Q: The target is a DRBM domain-containing protein from Salvia: MLSQECRNPSPNFSNPTSSTVSVNSNNQSDFVKGSAKAYLHLLCTAKHWKQPLFECCNEEGPPHIKLFTFKVSILSEVGFVILESYSHARSTKKAAAEDAAEGALWCLKHMTI

The starting binder is a nanobody, numbered sequentially along its chain: QVQLQESGGGLVQAGDSLRLSCAASGRTSGIDAMGWFRQAPGKEREFVAASGRTTYYADSVKGRFTISRNNAKNTVYLQMNSLKPEDTAVYYCVALAGLSPDSDSDYLPSLYWGQGTQVTVSS

Computed backbone of the complex, before any changes:
Amino acid sequence: MLSQECRNPSPNFSNPTSSTVSVNSNNQSDFVKGSAKAYLHLLCTAKHWKQPLFECCNEEGPPHIKLFTFKVSILSEVGFVILESYSHARSTKKAAAEDAAEGALWCLKHMTI
Amino acid sequence: QVQLQESGGGLVQAGDSLRLSCAASGRTSGIDAMGWFRQAPGKEREFVAASGRTTYYADSVKGRFTISRNNAKNTVYLQMNSLKPEDTAVYYCVALAGLSPDSDSDYLPSLYWGQGTQVTVSS
């Protein structure tokens, strides 16, 4: 079983660039807004993987413009690391965790696990 | 292509039980997992429980909540026992659909959300 470290392919440090509605039911655009963490929880459940592990791995910058970087780890049922994804630096921990999850989903889509 | 409708929310006292239901309609043949998230006022949405090839619970609800599914009705249930005021939230049903039965790599499944049902636990 291959273990991979993924980088988020989007170099976006601003607000999400998507113009689509994030809360609408959609069979094509689940990554667009605020749903990537939930998606990973359900995907890991469907595949019988451990629940995704989110960790804040860096804080940088002055207190009034502090940036956070998160890592998400996807582990098999027995604890083997399937992949890890790091976020871009984001202005909130919530945004960083969501960004890490989006990167993990991008990797899963392109890496055919 | 999948619609989710929650029911069973309401106002109860601490220590009471409540059972939430979520019925899936539309193209339900490909549902791979269903589950529940909740959002209390002013807080981020958090995982509660999910059922698929296995079952997972958030630590805060283990031993008190039980998720179950009736696949013939495409319905997931959340039995909530020993309710606490901290369990007060809007509860959202979720479903993941579209995994390939022959290859996990062919498609990335879609996530669907319900509208939510309010659960209020008074002390």
């Amino acid at each position: 079983m291959l273990s991979q470290e993924c980088r988020n392919p989007s170099p976006n440090f601003s607000n999400p660039t998507s113009s689509t509605v994030s809360v609408n039911s959609n069979n094509q655009s689940d990554f667009v807004k605020g749903s990537a963490k939930a998606y990973l929880h359900l995907l890991c459940t469907a595949k019988h993987w451990k629940q995704p592990l989110f960790e804040c791995c860096n804080e940088e910058g002055p207190p009034h413009i502090k940036l956070f970087t998160f890592k998400v780890s996807i582990l098999s049922e027995v604890g083997f690391v399937i992949l890890e994804s790091y976020s871009h630096a984001r202005s909130t921990k919530k945004a960083a965790a969501e960004d890490a999850a989006e990167g993990a989903l991008w990797c899963l889509k392109h890496m055919t696990i | 292509q999948v619609q989710l409708q929650e029911s069973g929310g309401g106002l109860v006292q601490a220590g009471d039980s409540l059972r939430l239901s979520c019925a899936a309609s539309g193209r339900t043949s490909g549902i791979d997992a269903m589950g529940w998230f909740r959002q209390a006022p002013g807080k981020e949405r958090e995982f509660v429980a999910a059922s698929g090839r296995t079952t997972y619970y958030a630590d805060s609800v283990k031993g008190r909540f039980t998720i179950s599914r009736n696949n013939a009705k495409n319905t997931v249930y959340l039995q909530m026992n020993s309710l606490k005021p901290e369990d007060t939230a809007v509860y959202y049903c979720v479903a993941l659909a579209g995994l390939s039965p022959d290859s996990d790599s062919d498609y990335l499944p879609s996530l669907y959300w319900g509208q939510g049902t309010q659960v209020t636990v008074s002390s």

How does it sit?

A: Every structure and outcome here is a computer prediction, with no experiment behind it. The nanobody lies against a target helix. Its framework Phe37 and CDR3 Val94, Leu96 and Leu111 gather around target Leu42, while the backbone of binder Pro109 hydrogen-bonds to target Tyr39. CDR2 covers target Thr45 and His48.

Q: What does the CDR3 substitution Y107D do?

A: It brings a predicted gain and becomes the current lead. Neither side chain holds a steady target contact, so the cause is unclear. Elsewhere, binder Leu99 meets target Lys47, and binder Trp113 loses its hydrogen bond to target Ser35.

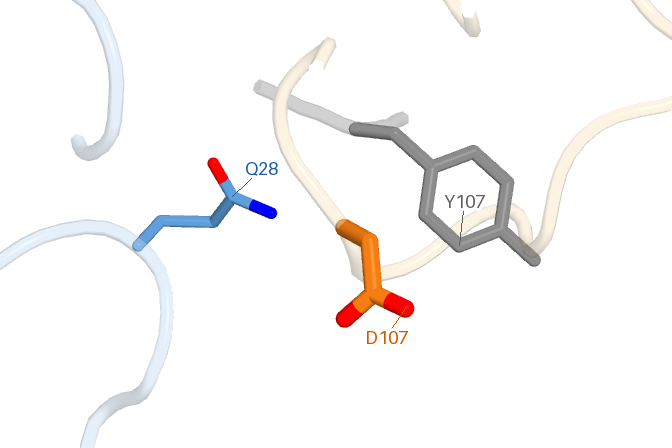
Y107D is shown with target Gln28, with the old side chain gray, the new one orange and the target blue. Only one of the repeated predictions is pictured each time, with dashes for its possible hydrogen bonds; the text follows the consensus of the predictions, so the two can differ.

Q: And G52L, Y56F, P109S and L111I together?

A: The calculation strongly disfavors them and finds no reliable pose. In the lead, Tyr56 hydrogen-bonds to the backbone of target Trp49, which phenylalanine's side chain cannot do. That may contribute, but no substitution can be singled out.

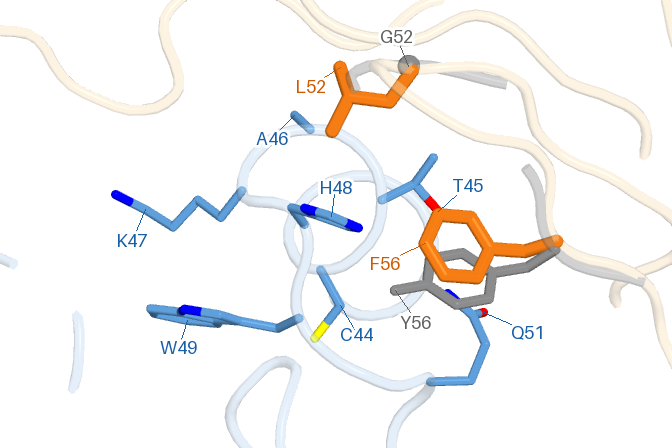
Y56F and G52L are overlaid on the earlier pose by target Thr45 and Trp49.

Q: What about L111F alone?

A: It gives a large predicted loss, and the binder's placement becomes uncertain. Binder Leu111 nestles against target Ala38, Tyr39 and Leu42, a site probably too closely fitted for a rigid aromatic ring.

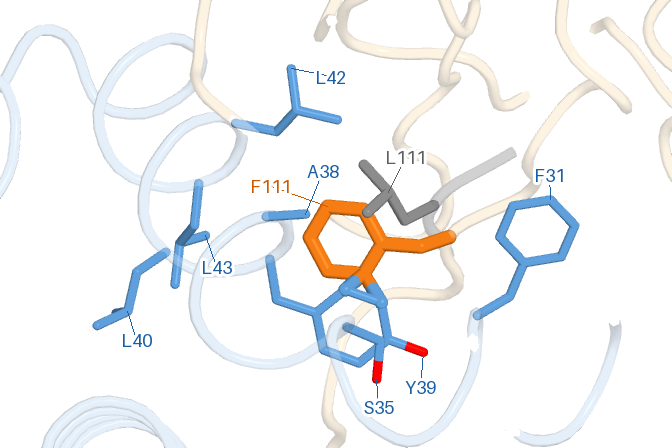
L111F appears with target Ala38, Tyr39 and Leu42.

Q: How does D106Y fare in CDR3?

A: It underperforms in silico. The aspartate has no lasting contact, and the tyrosine only grazes target Lys47, Lys109 and Thr112, perhaps burying too little of its ring to help.

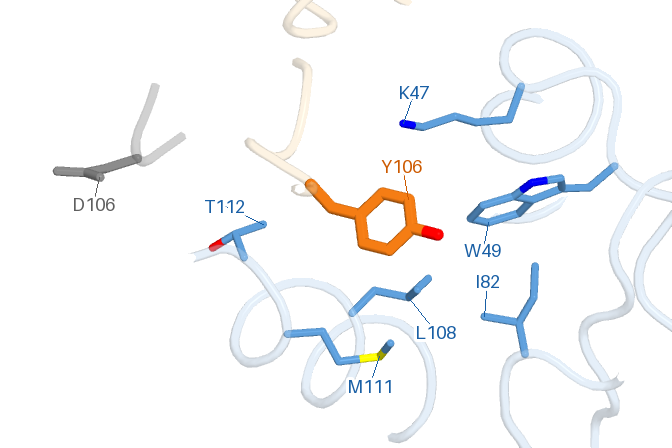
D106Y is drawn with target Lys47 and Thr112.

Q: What of A33Y, S51P, Y56S and L108Q?

A: This design is heavily disfavored by the calculation, with no dependable pose. Binder Ala33 sits against target Thr45 and Ala46, where tyrosine may not fit, and Y56S removes a ring resting on target Thr45, Trp49 and Gln51. The individual effects remain unresolved.

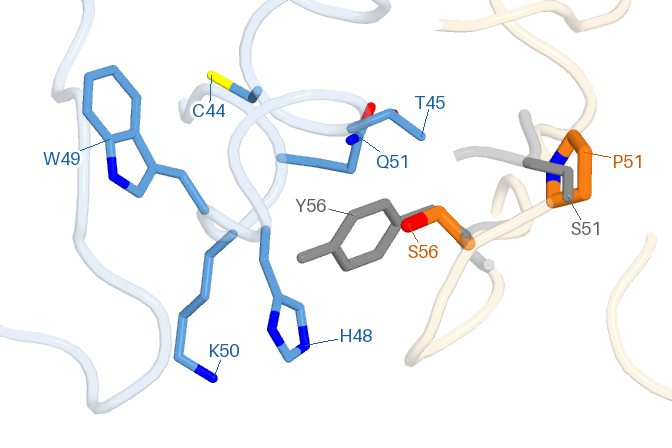
Y56S and S51P are placed on the earlier pose near target Thr45 and Gln51.

Q: And A33L with R53S, T54K and Y56R in CDR2?

A: The result is a predicted loss, despite new polar contacts. Binder Ser53 and Arg56 hydrogen-bond to target His48 and Thr45 respectively, and Lys54 forms a salt bridge with target Glu77. However, the pose shifts, and binder Phe47, Ala50 and Leu111 each lose packing against the helix, which may outweigh those additions.

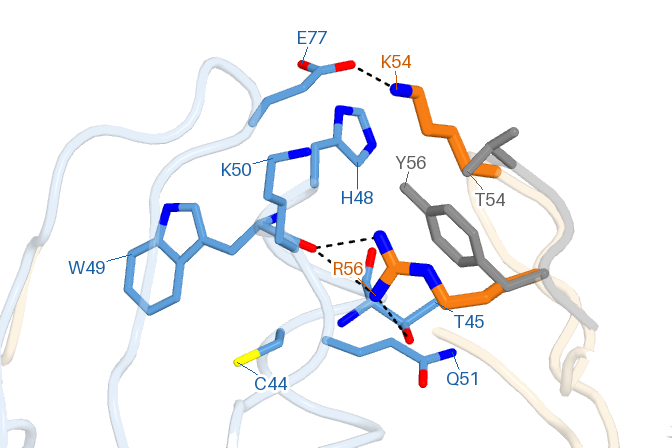
Y56R and T54K are shown with target Thr45, Trp49 and Glu77.

Q: What happens with G35R, V94T, L96V and L111N?

A: The design underperforms badly in silico and cannot be placed with confidence. All these binder positions border target Leu42 in the lead. Adding charge and polarity while trimming hydrophobic side chains plausibly spoils that nonpolar patch.

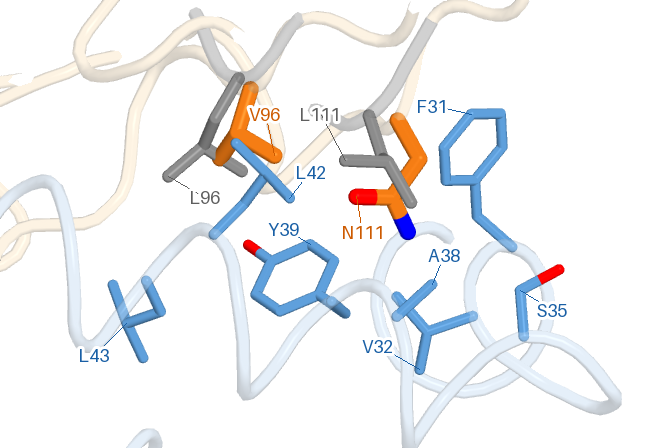
L111N and L96V are overlaid on the earlier pose around target Tyr39 and Leu42.

Q: How about P109I?

A: A large predicted loss follows, leaving no trustworthy pose. Binder Pro109 touches target Leu43 and bonds through its backbone to target Tyr39. Proline's rigidity may support this particular arrangement of CDR3.

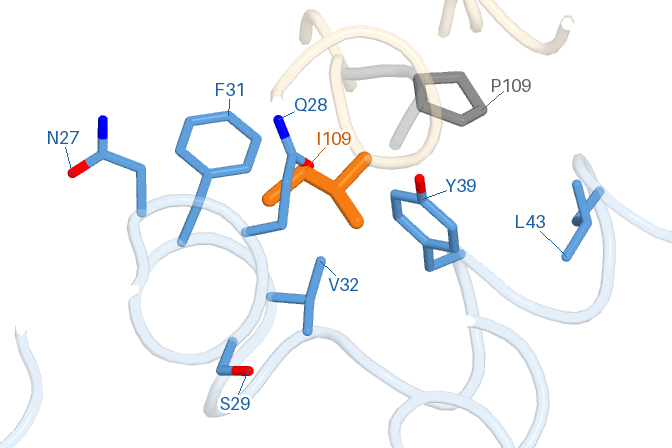
P109I is placed on the earlier pose beside target Tyr39 and Leu43.

Q: And L108Y, next door?

A: It outperforms the current lead by a wide margin in silico and is carried forward with Y107D. The leucine rests on target Lys109, while the tyrosine also reaches target Tyr39. Its broader ring probably bridges the aromatic surface and the lysine's hydrocarbon stem.

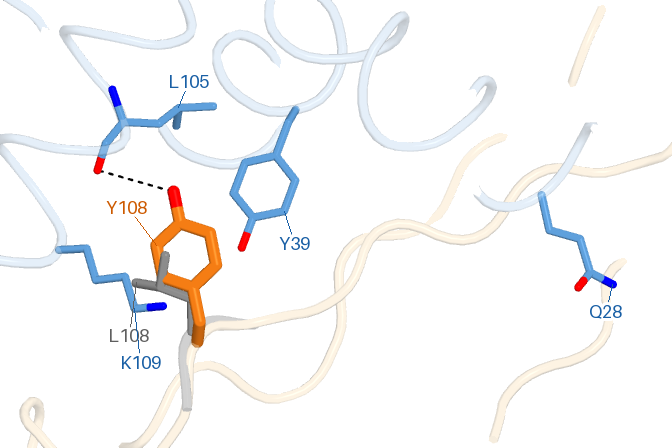
L108Y appears with target Tyr39 and Lys109.

Q: What does S51R do in CDR2?

A: The prediction is essentially unchanged, so the lead stays. Either side chain merely brushes target Thr45, and added packing between binder Tyr56 and target Trp49 brings no clear benefit.

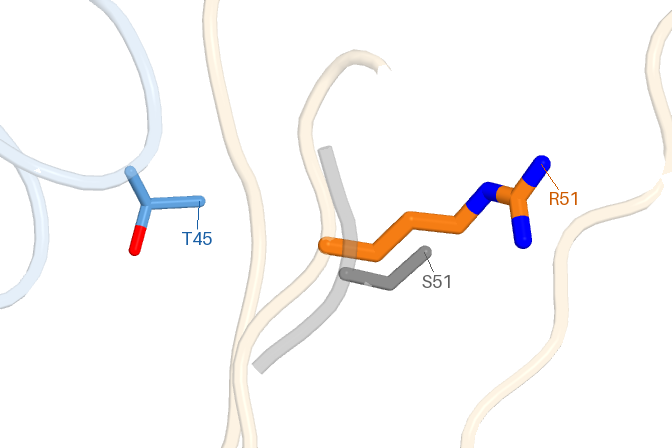
S51R is drawn with target Thr45.

Q: What about D106Y on this lead?

A: It is strongly disfavored by the calculation. Neither residue engages the target steadily, and binder Tyr56 loses a hydrogen bond to target His48. These contacts hardly explain so large a drop.

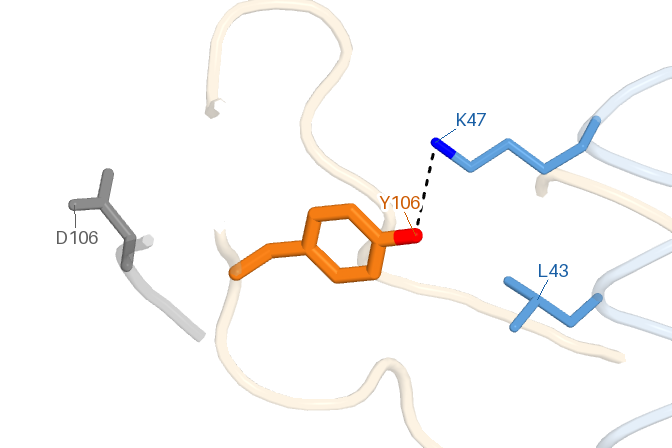
D106Y is shown with target Leu43 and Lys47.

Q: And D32R in CDR1?

A: That yields a predicted loss. Both residues only skim target Ala46, but the pose moves. Binder Ser103 gains contacts with target Ala46 and Lys47, while Tyr56 loses its bond to target His48 and Leu99 leaves target Lys47. The effect seems indirect.

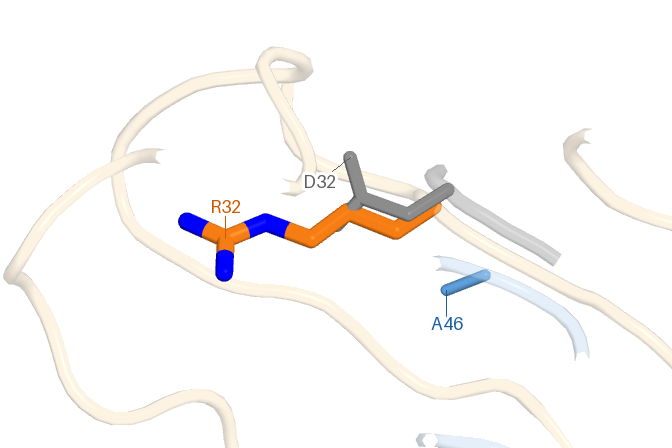
D32R appears beside target Ala46.

Q: What comes of T54K, D106Y, Y108L and P109R?

A: The calculation favors this design, making it the current lead. The pose shifts, and binder Tyr106 now lies against target Tyr39, Leu43, Leu108 and Lys109. The binder's own Leu108 settles on target Val32, Ser35, Ala36 and Tyr39, and its Lys54 pairs with target Glu77. Binder Arg109 lacks the proline's backbone bond, and Tyr56 gives up its hydrogen bonds. Since D106Y alone fares poorly, its neighbors probably let the loop present the ring differently, though the gain belongs to the whole set.

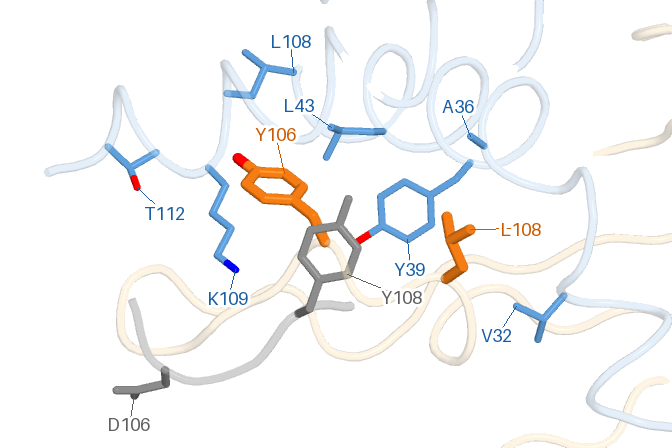
Y108L and D106Y are drawn with target Val32, Tyr39, Leu43 and Lys109.

Q: How do G35H, A50L, D104Q and L108S fare?

A: They produce a large predicted loss, with no convincing pose. D104Q removes the charge paired with target Lys109, and L108S removes hydrophobic bulk beside target Tyr39. The larger residues at binder positions 35 and 50 could also crowd target Leu42 and Thr45.

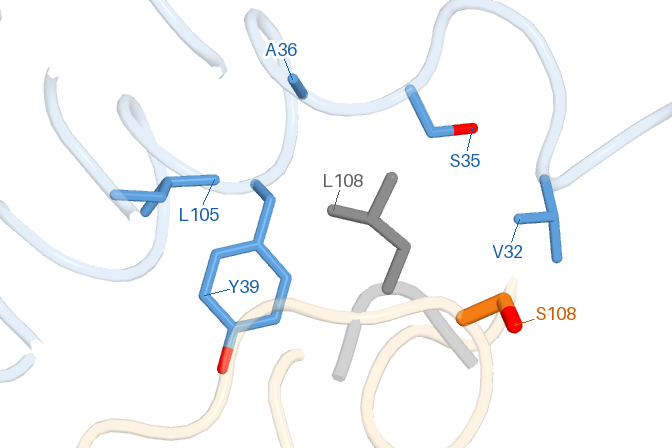
L108S is overlaid on the earlier pose by target Val32, Ala36 and Tyr39.

Q: And S51G, G52S, L96Y and S105D?

A: Together they underperform in silico. Binder Ser52 adds hydrogen bonds to target Thr45 and His48, and Tyr96 extends to target Ala46. But the pose shifts, and binder Tyr106 trades target Leu43 and Leu108 for Leu105, possibly a poorer seat for its ring.

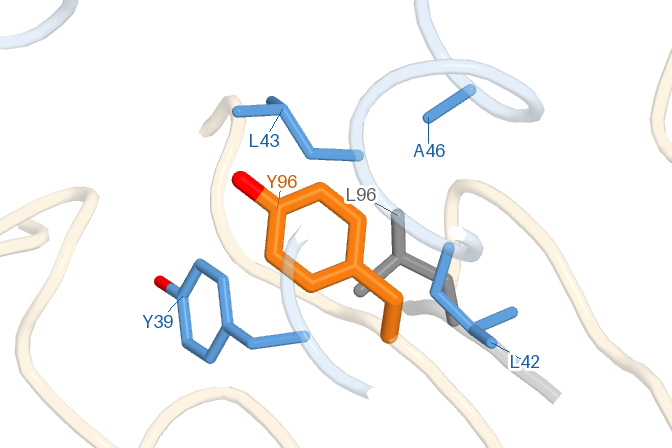
L96Y is shown with target Tyr39, Leu42, Leu43 and Ala46.

Q: What about S51R, G52A, R53N and P101D?

A: This is a predicted gain, and the design becomes the current lead. Binder Ala52 rests on target Thr45, which glycine scarcely reaches, while Asn53 lacks the arginine's hydrogen bond to target His48. Binder Arg51 and Asp101 make little or no contact. Elsewhere, Tyr92 meets target Phe31, and Tyr106 adds target Leu105 and swaps packing on target Tyr39 for a backbone hydrogen bond. Alanine's methyl may fill a small gap, but its effect is not isolated.

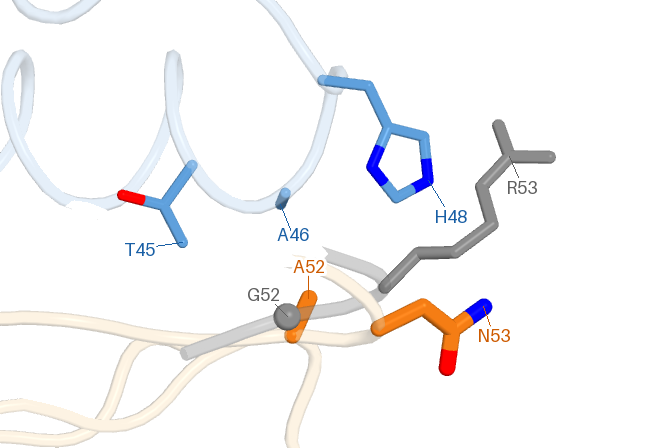
G52A and R53N appear with target Thr45, Ala46 and His48.

Q: And R51S, K54L, S105Q and Y106S?

A: The calculation disfavors them. Binder Leu54 touches target His48 but cannot keep the salt bridge to target Glu77, and Ser106 loses all the tyrosine's steady contacts. Binder Tyr92 also leaves target Phe31. These losses probably matter more than binder positions 51 and 105, which hardly touch the target.

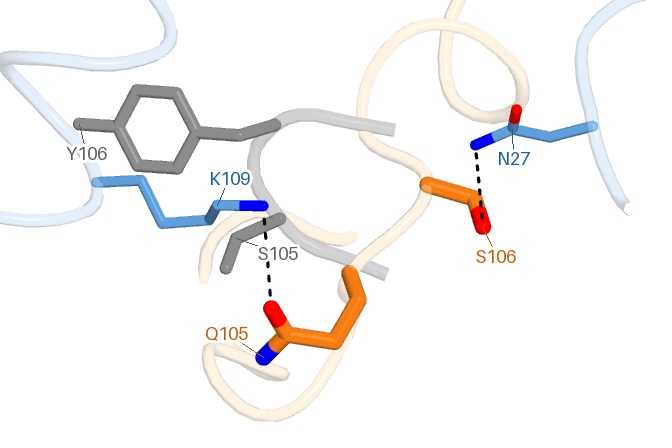
Y106S and S105Q are drawn with target Asn27 and Lys109.

Q: Which design is best overall?

A: The lead that adds S51R, G52A, R53N and P101D, while retaining T54K, D106Y, Y107D and P109R. It far outperforms the start in silico and has a confidently predicted interface: QVQLQESGGGLVQAGDSLRLSCAASGRTSGIDAMGWFRQAPGKEREFVAARANKTYYADSVKGRFTISRNNAKNTVYLQMNSLKPEDTAVYYCVALAGLSDDSDSYDLRSLYWGQGTQVTVSS

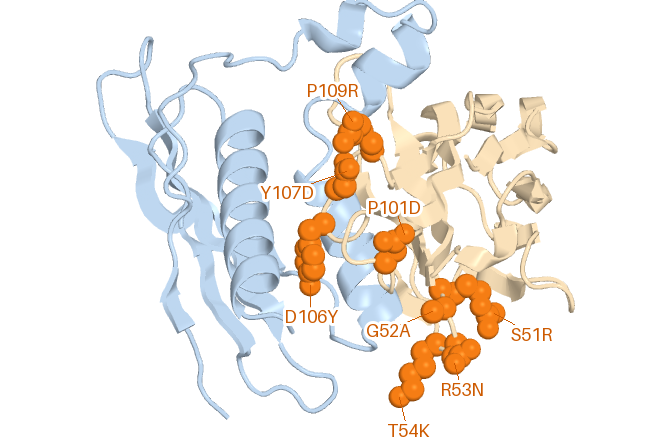
The whole complex shows the target in pale blue and the binder in pale orange, with side chains that differ from the start as orange spheres.

Q: What does this target want from a binder?

A: The predictions favor a hydrophobic cover for the helix around target Leu42, supplied by binder Phe37, Val94, Leu96 and Leu111. They also favor a CDR3 tyrosine reaching target Tyr39 and Lys109. It can sit at binder position 108 beside Pro109, or at 106 in the shifted pose, with leucine at 108. In CDR2, the best design sets small Ala50 and Ala52 and aromatic Tyr56 against target Thr45, and offers positive Lys54 to target Glu77.

The calculation disfavors phenylalanine at binder position 111, P109I or D106Y made alone, and combinations that put polar residues into the hydrophobic patch. Extra hydrogen bonds do not ensure a predicted gain when the pose shifts and established packing is lost.